A phenylalanine stands out on a helix of this target: a broad, greasy aromatic side chain that a binder can cover from several directions at once. The target is an antibiotic biosynthesis monooxygenase from Pseudomonadota, possibly one domain of a longer protein, and the binder is a nanobody. Everything here, structures and binding effects alike, was computed; none of it was measured at the bench.

Target sequence: MLNDVAKAHTVVAILQAAEGKEEALKQALIEVIEPSRKEKQCIEYKLHQDKNNPGQFILYENWQSAEGHVEQFKKPYITALAEQLKELLAKPYQVFFATELP

Starting nanobody: QVQLQESGGGLVQAGGSLRLSCAASGNIYSIPILGWYRQAPGKEREFVAAIEWDGVTSYADSVKGRFTISRDNAKNTVYLQMNSLKPEDTAVYYCASVYGGYWGQGTQVTVSS

Computed backbone of the complex, before any changes:
Amino acid sequence: MLNDVAKAHTVVAILQAAEGKEEALKQALIEVIEPSRKEKQCIEYKLHQDKNNPGQFILYENWQSAEGHVEQFKKPYITALAEQLKELLAKPYQVFFATELP
Amino acid sequence: QVQLQESGGGLVQAGGSLRLSCAASGNIYSIPILGWYRQAPGKEREFVAAIEWDGVTSYADSVKGRFTISRDNAKNTVYLQMNSLKPEDTAVYYCASVYGGYWGQGTQVTVSS
């Protein structure tokens, strides 16, 4: 089989907690890890805390396709996260959609 | 920063159609995913549809086949075409940046029988 369909959809999201919201943001993000990993199209879903800025968090995700990633948005746990983030972020998160280079 | 403004809501009879618009202020390319959510009185907010800036879409099962999300990148605007409307579609509809915590102020859609 040709590898022209090996197009894992990589998502990197960087989230900065508002002052005093660091633990709340951490817990909100932790709550979506297991449900995300159980999504059929999810290859991996990892949360990291920035060592030099503990209020900053990094999601590293791989999805079988962009379509698989967008299907996650149907889920109530994602809607709940989006509502919580209104009060938890210091600034808009940054999101990178990427393809792994050989 | 990004601001999101909905328009196009209103009162319509069952079976009718409405088209909602969501205009983004600022650089919409820094928000790769926009979506529509709705909240009926006494219910939690629920997902309706989402679109990535490259056109990939997803829909809630309850609206699939009746609603179409689209975007016009030249106008930084996302649309929700709502056909075959039912009274249960009555809600405040919000445009949102998925994951970003940005929400519009909402636009009321009322579907009468």
């Amino acid at each position: 089989m040709l590898n022209d369909v090996a197009k894992a959809h990589t998502v990197v999201a960087i989230l900065q907690a508002a002052e005093g919201k660091e633990e709340a943001l951490k817990q909100a993000l932790i709550e979506v890890i297991e449900p995300s990993r159980k999504e059929k199209q999810c290859i991996e879903y990892k949360l990291h805390q920035d060592k030099n800025n503990p209020g900053q968090f990094i999601l590293y995700e791989n999805w079988q396709s962009a379509e698989g990633h967008v299907e996650q948005f149907k889920k109530p746990y994602i809607t709940a996260l989006a509502e919580q983030l209104k009060e938890l972020l210091a600034k808009p998160y940054q999101v990178f959609f990427a393809t792994e280079l050989p | 920063q990004v601001q999101l403004q909905e328009s196009g809501g209103g009162l319509v009879q069952a079976g009718g159609s409405l088209r909602l618009s969501c205009a983004a202020s600022g650089n919409i390319y820094s928000i790769p995913i926009l979506g529509w959510y709705r909240q009926a009185p006494g219910k939690e907010r629920e997902f309706v549809a989402a679109i990535e800036w490259d056109g990939v879409t997803s829909y809630a099962d309850s609206v699939k086949g009746r609603f179409t999300i689209s975007r016009d990148n030249a106008k930084n605007t996302v649309y929700l075409q709502m056909n075959s409307l039912k009274p249960e579609d009555t809600a405040v509809y919000y445009c949102a940046s998925v994951y970003g915590g940005y929400w519009g102020q909402g636009t009321q859609v009322t579907v009468s029988s």

Both chains are numbered sequentially from their first residue, so the nanobody numbers follow no antibody scheme.

That phenylalanine is the target's Phe73. In the starting model it was covered by the binder's Ile33, Phe47, Val98 and Tyr99. Around it lay more nonpolar surface: Val70 and Ala66 on the same helix, Phe97 and Val95 on a neighboring strand, and Pro92 and Tyr93 in a loop. Charges sat at the edges, where the binder's Asp61 paired with the target's Lys74 and the binder's Arg45 with the target's Glu83. Each design below was built on the template, meaning the best design up to that point.

## Ile33, Ser97 and Val98

With Ile33→Val + Ser97→Tyr + Val98→Trp, the binder was predicted to hold the target less firmly, so the template stayed as it was. Val33 still touched the target's Phe73 and Phe97. Tyr97 lay against Pro92 and Tyr93, where Ser97 had only grazed Tyr93. Trp98 kept its backbone hydrogen bond to Tyr93 and spread over Ala13, Phe73, Tyr93 and Val95. The contacts don't explain the loss; on paper the new side chains touched more of the target, not less.

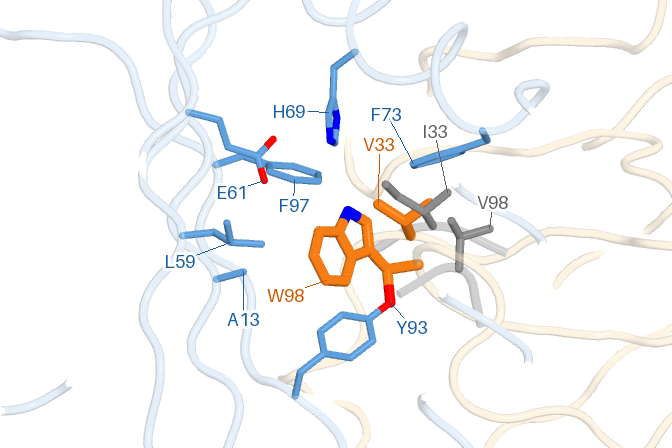
Close-up of Val98→Trp and Ile33→Val, with the old side chains in gray, the new ones in orange and target residues including Phe73, Tyr93 and Phe97 in blue. In every panel, a dashed line is a polar contact in that particular model; the discussion ignores those that don't recur across predictions.

## Ser58, Gly101 and Tyr102

Ser58→Leu + Gly101→Tyr + Tyr102→Lys vs. the template, in predicted binding: a large advantage to the template, which was kept. Ser58 had packed against the target's Val70 and Glu71 and hydrogen-bonded to Glu71, while Tyr102 had covered Pro92 and Gly101 had skimmed Ala82, Leu85 and Lys86. The model could not place the replacements reliably. Leucine cannot make a side-chain hydrogen bond and lysine lacks an aromatic ring, which may have contributed, but the three changes can't be separated.

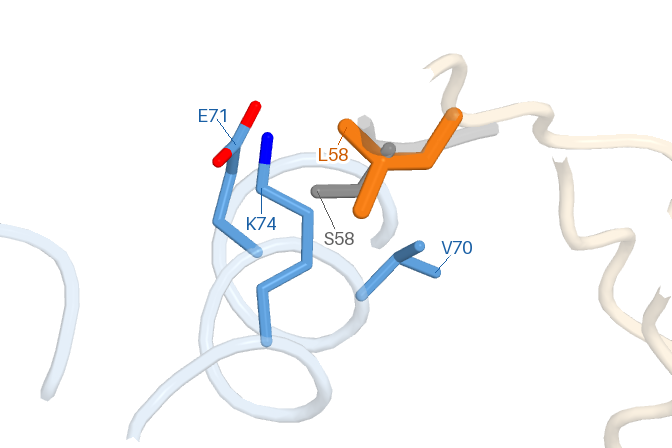
Close-up of Ser58→Leu beside the target's Val70, Glu71 and Lys74.

## Ile33, Ser58 and Tyr99

Ile33→Lys + Ser58→Tyr + Tyr99→Asp appeared, in the prediction, to impair binding to the target severely, and the template did not change. Ile33 had rested on the target's Phe73 and Phe97, and Tyr99 on Phe73 and Tyr93, with a backbone hydrogen bond to Tyr93. Where the new side chains would sit was uncertain. A likely reason for the drop is that two charged residues replaced nonpolar and aromatic ones facing greasy surface, though Ser58→Tyr may share the blame.

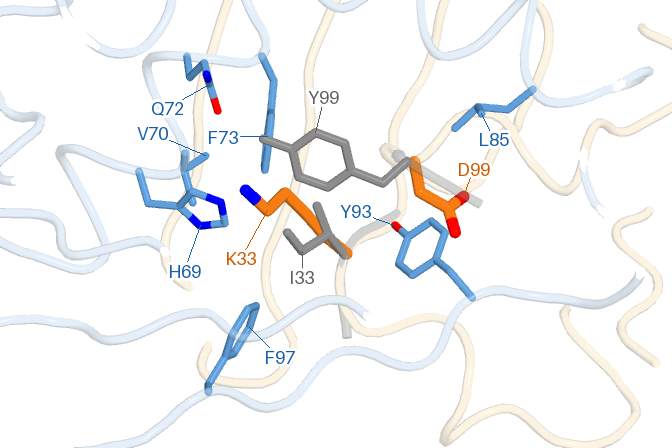
Close-up of Tyr99→Asp and Ile33→Lys, laid onto the earlier design's pose, with target residues including Phe73, Tyr93 and Phe97.

## Glu52

The predicted effect of Glu52→Gly on binding was null, or close to it, and the mutation was not carried forward. Glu52 had lain against the target's Val70 and Phe97; Gly52 made no lasting contact there. Losing the side chain cost little, plausibly because a charged carboxylate gains little from two nonpolar neighbors.

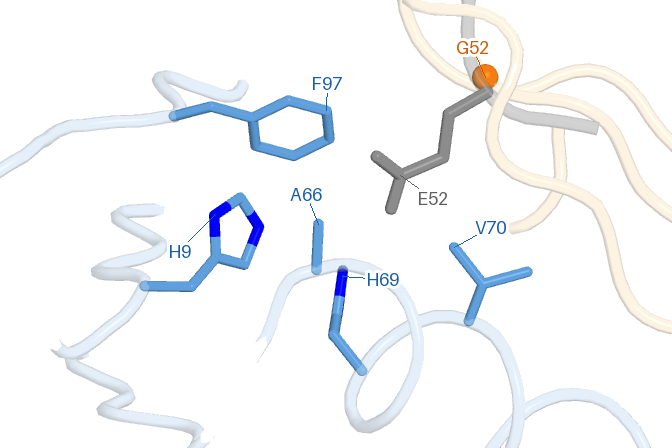
Close-up of Glu52→Gly near the target's Ala66, Val70 and Phe97.

## Gly101

I'd call Gly101→His a predicted loser for binding the target, and the template stood. Gly101 had only brushed the target's Ala82, Leu85 and Lys86, and the position of His101 was not modelled with confidence. Glycine has no side chain, so the bulk of an imidazole ring may have been hard to fit at this point in the loop.

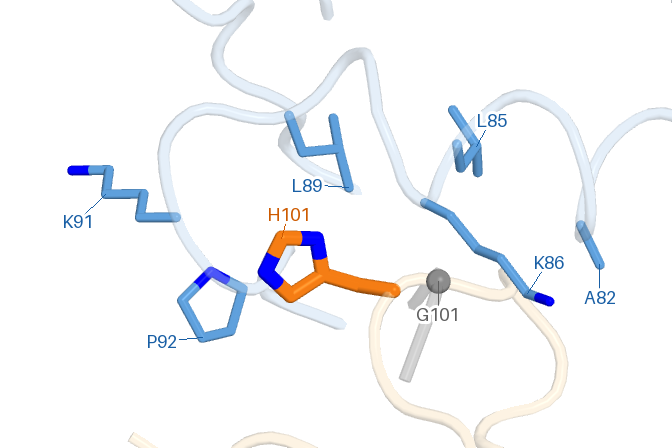
Close-up of Gly101→His with target residues including Ala82, Leu85 and Lys86.

## Val56, Val98 and Tyr99

The nanobody carrying Val56→Tyr + Val98→Tyr + Tyr99→Val was predicted to fall far short of the template in binding the target, so none of the three was kept. Val56 had packed on the target's Ala66, Glu67 and Val70, Val98 on Phe73, and Tyr99 on Phe73 and Tyr93. Both Val98 and Tyr99 had also made backbone hydrogen bonds to Tyr93. The new placements were unreliable. Swapping large for small and small for large may have upset the fit around Phe73, but no single mutation can be blamed.

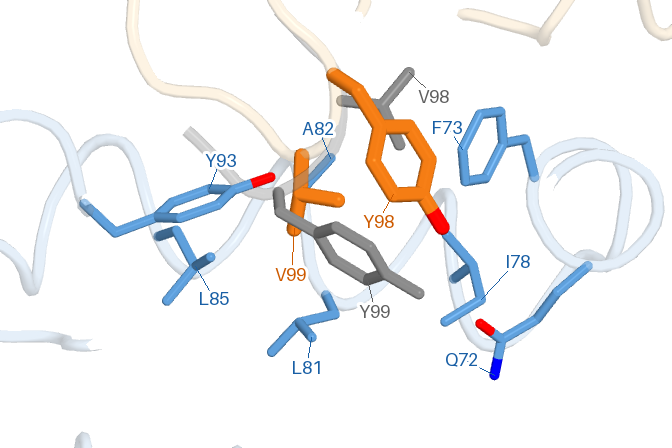
Close-up of Tyr99→Val and Val98→Tyr with target residues including Phe73, Leu81 and Tyr93.

## Gly100

With Gly100→Thr, the binder was expected to hold the target less firmly, and the mutation was dropped. Gly100 had offered a backbone hydrogen bond to the target's Tyr93. No dependable position emerged for Thr100. Since threonine is bulkier and less flexible than glycine, it may have disturbed the backbone that made this bond.

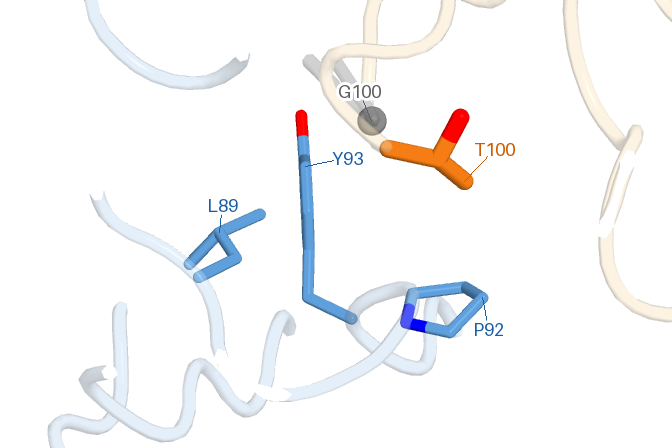
Close-up of Gly100→Thr beside the target's Leu89, Pro92 and Tyr93.

## Tyr99

Tyr99→Asn vs. the template, in predicted binding: advantage to the template, which was retained. Tyr99 had covered the target's Phe73 and Tyr93 and made a backbone hydrogen bond to Tyr93. The model left the location of Asn99 in doubt. Asparagine is shorter, polar and not aromatic, so it probably covered this greasy patch less well.

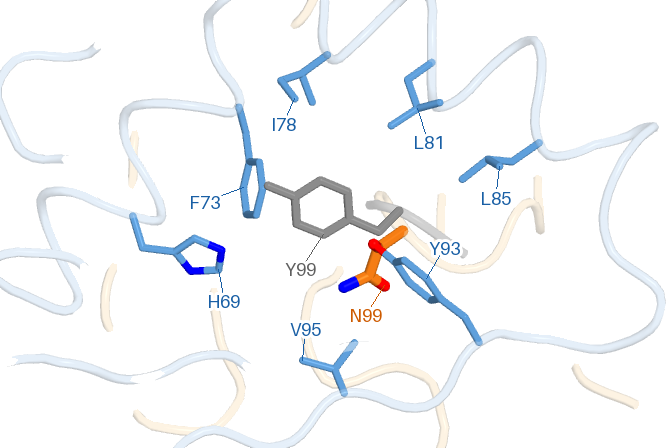
Close-up of Tyr99→Asn with target residues including Phe73, Leu81 and Tyr93.

## Ile33, Glu52 and Tyr102

Ile33→Trp + Glu52→Val + Tyr102→Phe appeared to have almost no effect on predicted binding to the target, and the template was left unchanged. Trp33 kept the target's Phe73 but gave up Phe97. Val52 kept Phe97 but gave up Val70. Phe102 stayed on Pro92, as an aromatic ring in the same place might. Elsewhere Ser30 reached Pro92, Pro32 reached Tyr93 and Trp53 reached Phe97. Gains and losses may simply have offset each other.

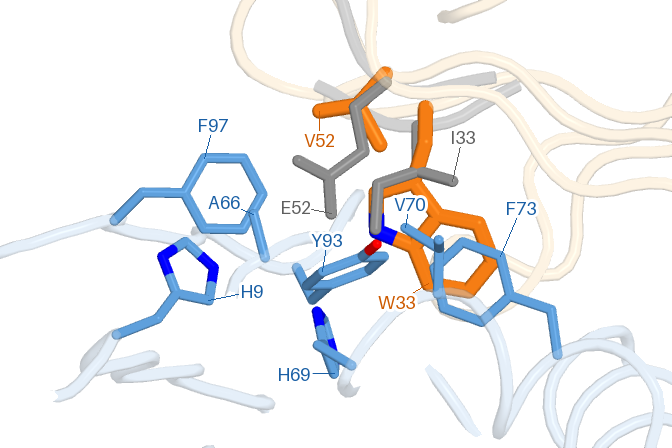
Close-up of Ile33→Trp and Glu52→Val with target residues including Val70, Phe73 and Phe97.

## Ile33, Gly101 and Tyr102

The predicted effect of Ile33→Thr + Gly101→Tyr + Tyr102→Gln on binding was unfavorable, and the template held its place. Ile33 had packed on the target's Phe73 and Phe97, and Tyr102 on Pro92. The new side chains had no trustworthy placement. Two nonpolar or aromatic contacts gave way to more polar residues, which may account for part of the loss; Gly101→Tyr also put bulk where there had been none.

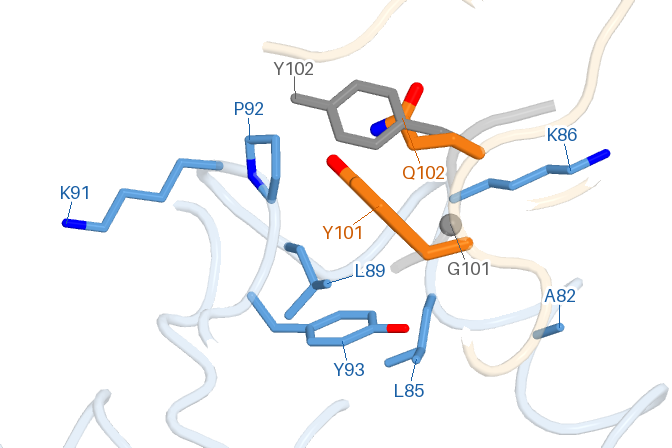
Close-up of Gly101→Tyr and Tyr102→Gln with target residues including Ala82, Leu85 and Pro92.

## Ile33, Ala50 and Tyr99

I'd call Ile33→Ser + Ala50→Trp + Tyr99→Leu a heavy predicted loser for binding the target, and the template carried on unaltered. Ile33 had sat against the target's Phe73 and Phe97, Tyr99 against Phe73 and Tyr93, and Ala50 had just met Val70 and Phe73. None of the replacements was positioned with confidence. A large tryptophan in place of a small alanine could have crowded the interface, but the three effects remain entangled.

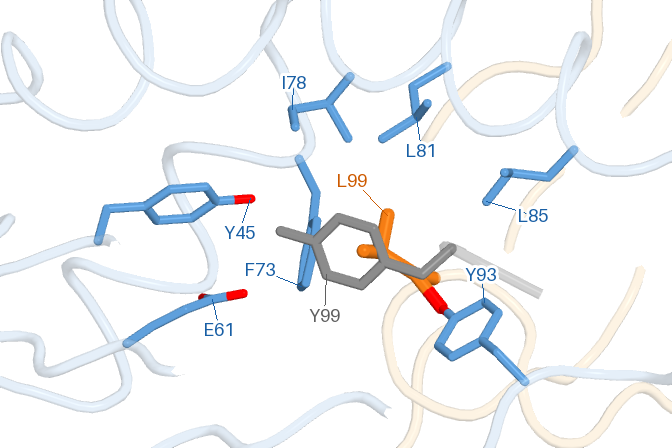
Close-up of Tyr99→Leu with target residues including Phe73, Leu81 and Tyr93.

## Glu52, Asp54 and Thr57

The nanobody carrying Glu52→Leu + Asp54→Glu + Thr57→Ala was predicted to outperform the template by a wide margin, and all three mutations entered the new template. Leu52 kept the target's Val70 and Phe97 and added Ala66. Glu54 lightly touched His9, Ala66 and Phe97, where Asp54 had made no steady contact, and Ala57 still grazed Val70. Ser58 gained a side-chain hydrogen bond to the backbone of Val70. A nonpolar residue at 52 matches its nonpolar neighbors, a plausible source of the gain, though this design alone could not isolate it.

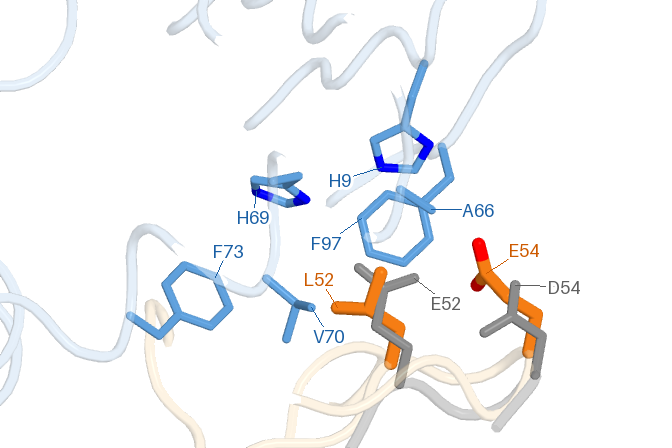
Close-up of Glu52→Leu and Asp54→Glu with target residues including His9, Ala66, Val70 and Phe97.

## Tyr99 in the new template

With Tyr99→Met, the binder was predicted to hold the target more firmly, and Met99 joined the template. In the updated model Tyr99 had packed on the target's Phe73, Leu81 and Tyr93, with hydrogen bonds to Gln72 and, through its backbone, to Tyr93. Met99 gave up those bonds and the Phe73 contact, but kept Leu81 and Tyr93 and added Leu85. Methionine is long, flexible and nonpolar, which may suit the two leucines.

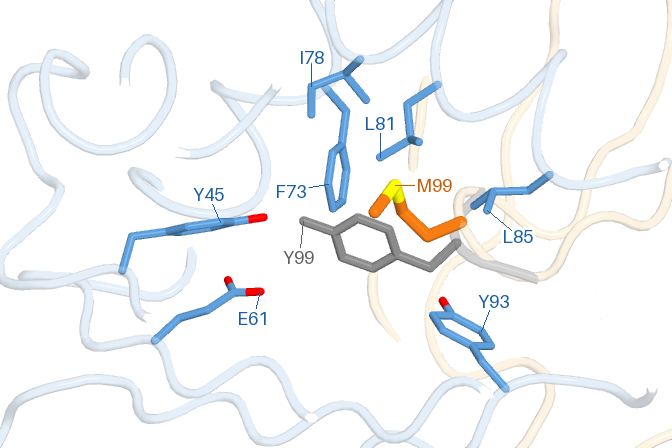
Close-up of Tyr99→Met with target residues including Phe73, Leu81, Leu85 and Tyr93.

## Leu52

Leu52→Gly vs. the template, in predicted binding: a large advantage to the template, so Leu52 stayed. Leu52 had packed on the target's Ala66, Val70 and Phe97; Gly52 made no steady contact. Nearby, Ala50 lost Phe73, and Ser58 lost Lys74 and its bond to the Val70 backbone while bonding to Glu71 instead. Val98 picked up Ala82 and Met99 picked up Phe73. The likeliest reason for the drop is the lost nonpolar side chain, since this was the only mutation.

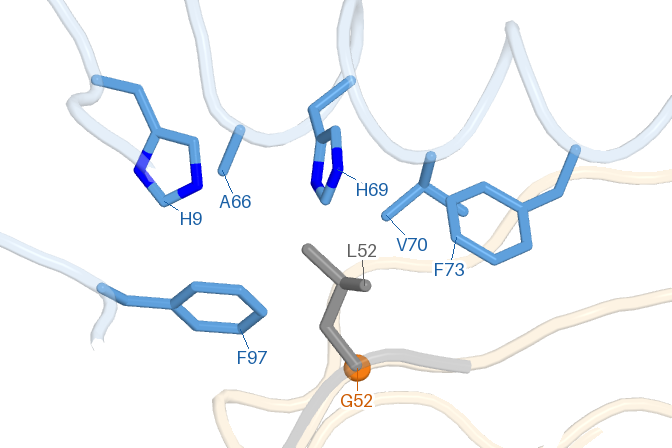
Close-up of Leu52→Gly with target residues including Ala66, Val70 and Phe97.

## Tyr29, Ser58 and Tyr102

Tyr29→Ser + Ser58→His + Tyr102→Phe appeared to impair predicted binding to the target severely, and the template was not updated. Tyr29 had packed on the target's Phe96, with a backbone-to-backbone hydrogen bond to Val95. Ser58 had packed on Val70, Glu71 and Lys74 and bonded to the Val70 backbone, and Tyr102 had covered Pro92. The new poses were too uncertain to interpret. Histidine's extra size at 58 may have been a problem, but the design cannot single it out.

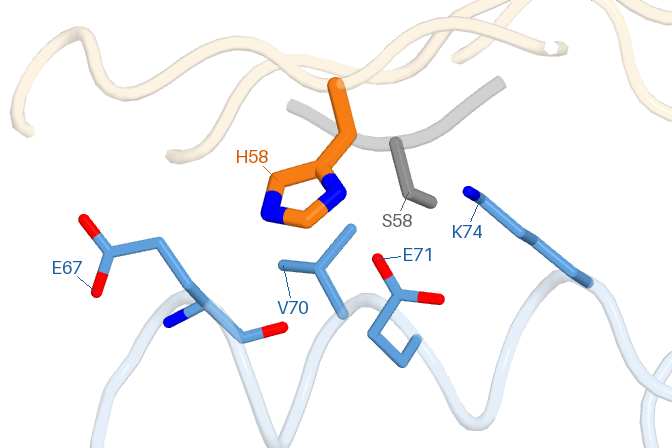
Close-up of Ser58→His beside the target's Glu67, Val70, Glu71 and Lys74.

## Pro32, Val56 and Ser58

The predicted effect of Pro32→Ala + Val56→Ala + Ser58→Ala on binding was favorable, and all three alanines went into the template. Ala32 kept the target's Phe97 but lost Val95. Ala56 kept Ala66 and Glu67. Ala58 kept Val70, Glu71 and Lys74 without the hydrogen bond to the Val70 backbone, and Tyr29 gained Gln94. These contacts don't account for the improvement, and the three mutations were never tested apart.

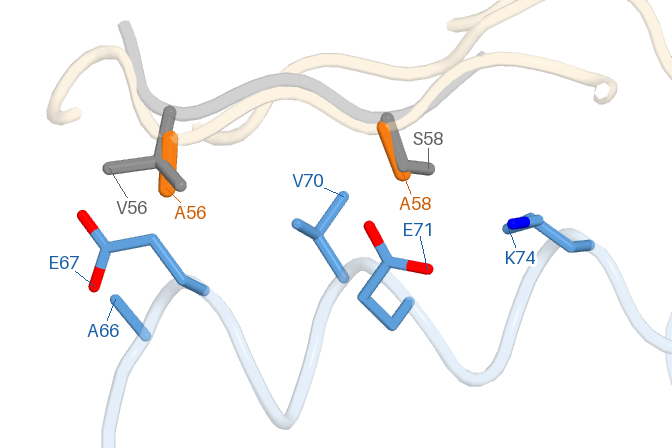
Close-up of Ser58→Ala and Val56→Ala with target residues including Ala66, Glu67, Val70 and Lys74.

## Tyr29

I'd call Tyr29→Arg roughly neutral for predicted binding to the target, and it was not adopted. Arg29 touched the same target residues as Tyr29, Gln94 and Phe96, and kept the backbone-to-backbone hydrogen bond to Val95. Arg45 also packed on Glu83. The near tie fits the unchanged local contacts.

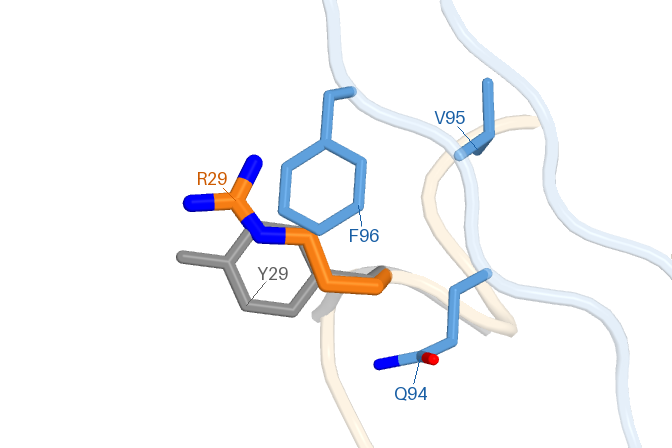
Close-up of Tyr29→Arg beside the target's Gln94, Val95 and Phe96.

## The final design and what this target wants

The best design overall was therefore the template that already carried the three alanines at 32, 56 and 58, together with Leu52, Glu54, Ala57 and Met99. Its predicted binding was far better than that of the starting nanobody, and its interface was modelled with confidence.

Final nanobody: QVQLQESGGGLVQAGGSLRLSCAASGNIYSIAILGWYRQAPGKEREFVAAILWEGAAAYADSVKGRFTISRDNAKNTVYLQMNSLKPEDTAVYYCASVMGGYWGQGTQVTVSS

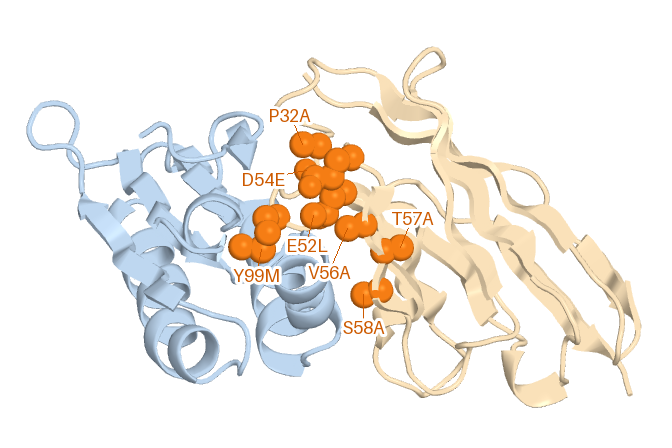
The whole final complex, with the target in pale blue, the binder in pale orange and the side chains that differ from the start shown as orange spheres.

The predictions favor a binder that meets the groove around the target's Phe73, Val70 and Phe97 with nonpolar side chains of the right size. Position 52 is the clearest case: glutamate could be removed at little cost, whereas leucine, once in place, could not. Position 99 favored methionine against Leu81, Leu85 and Tyr93. Asparagine lost there on its own; aspartate, valine and leucine appeared only in losing combinations, so their individual effects are unknown.

At 56 and 58, small residues look safest. Alanine at both belonged to an improved design, while the larger side chains tried there came only in groups that lost badly. Ile33 is worth keeping against Phe73 and Phe97: no group that replaced it improved on its template, though one containing tryptophan tied. Val98 is similarly best left alone, with the same caution about grouped changes. An aromatic residue at 102 suits Pro92, and phenylalanine was tolerated in one combination.

Gly100 and Gly101 should stay glycine, since a single substitution at each was predicted to weaken binding. Position 29 has more freedom, as arginine nearly matched tyrosine. At the rim, the final model retained Asp61 opposite the target's Lys74 and Arg45 opposite Glu83; neither was mutated, so keeping these charge pairs is sensible but untested. Above all, the predictions advise against judging a mutation by how much it touches: the tryptophan at 98 reached more of the target in a design that still lost.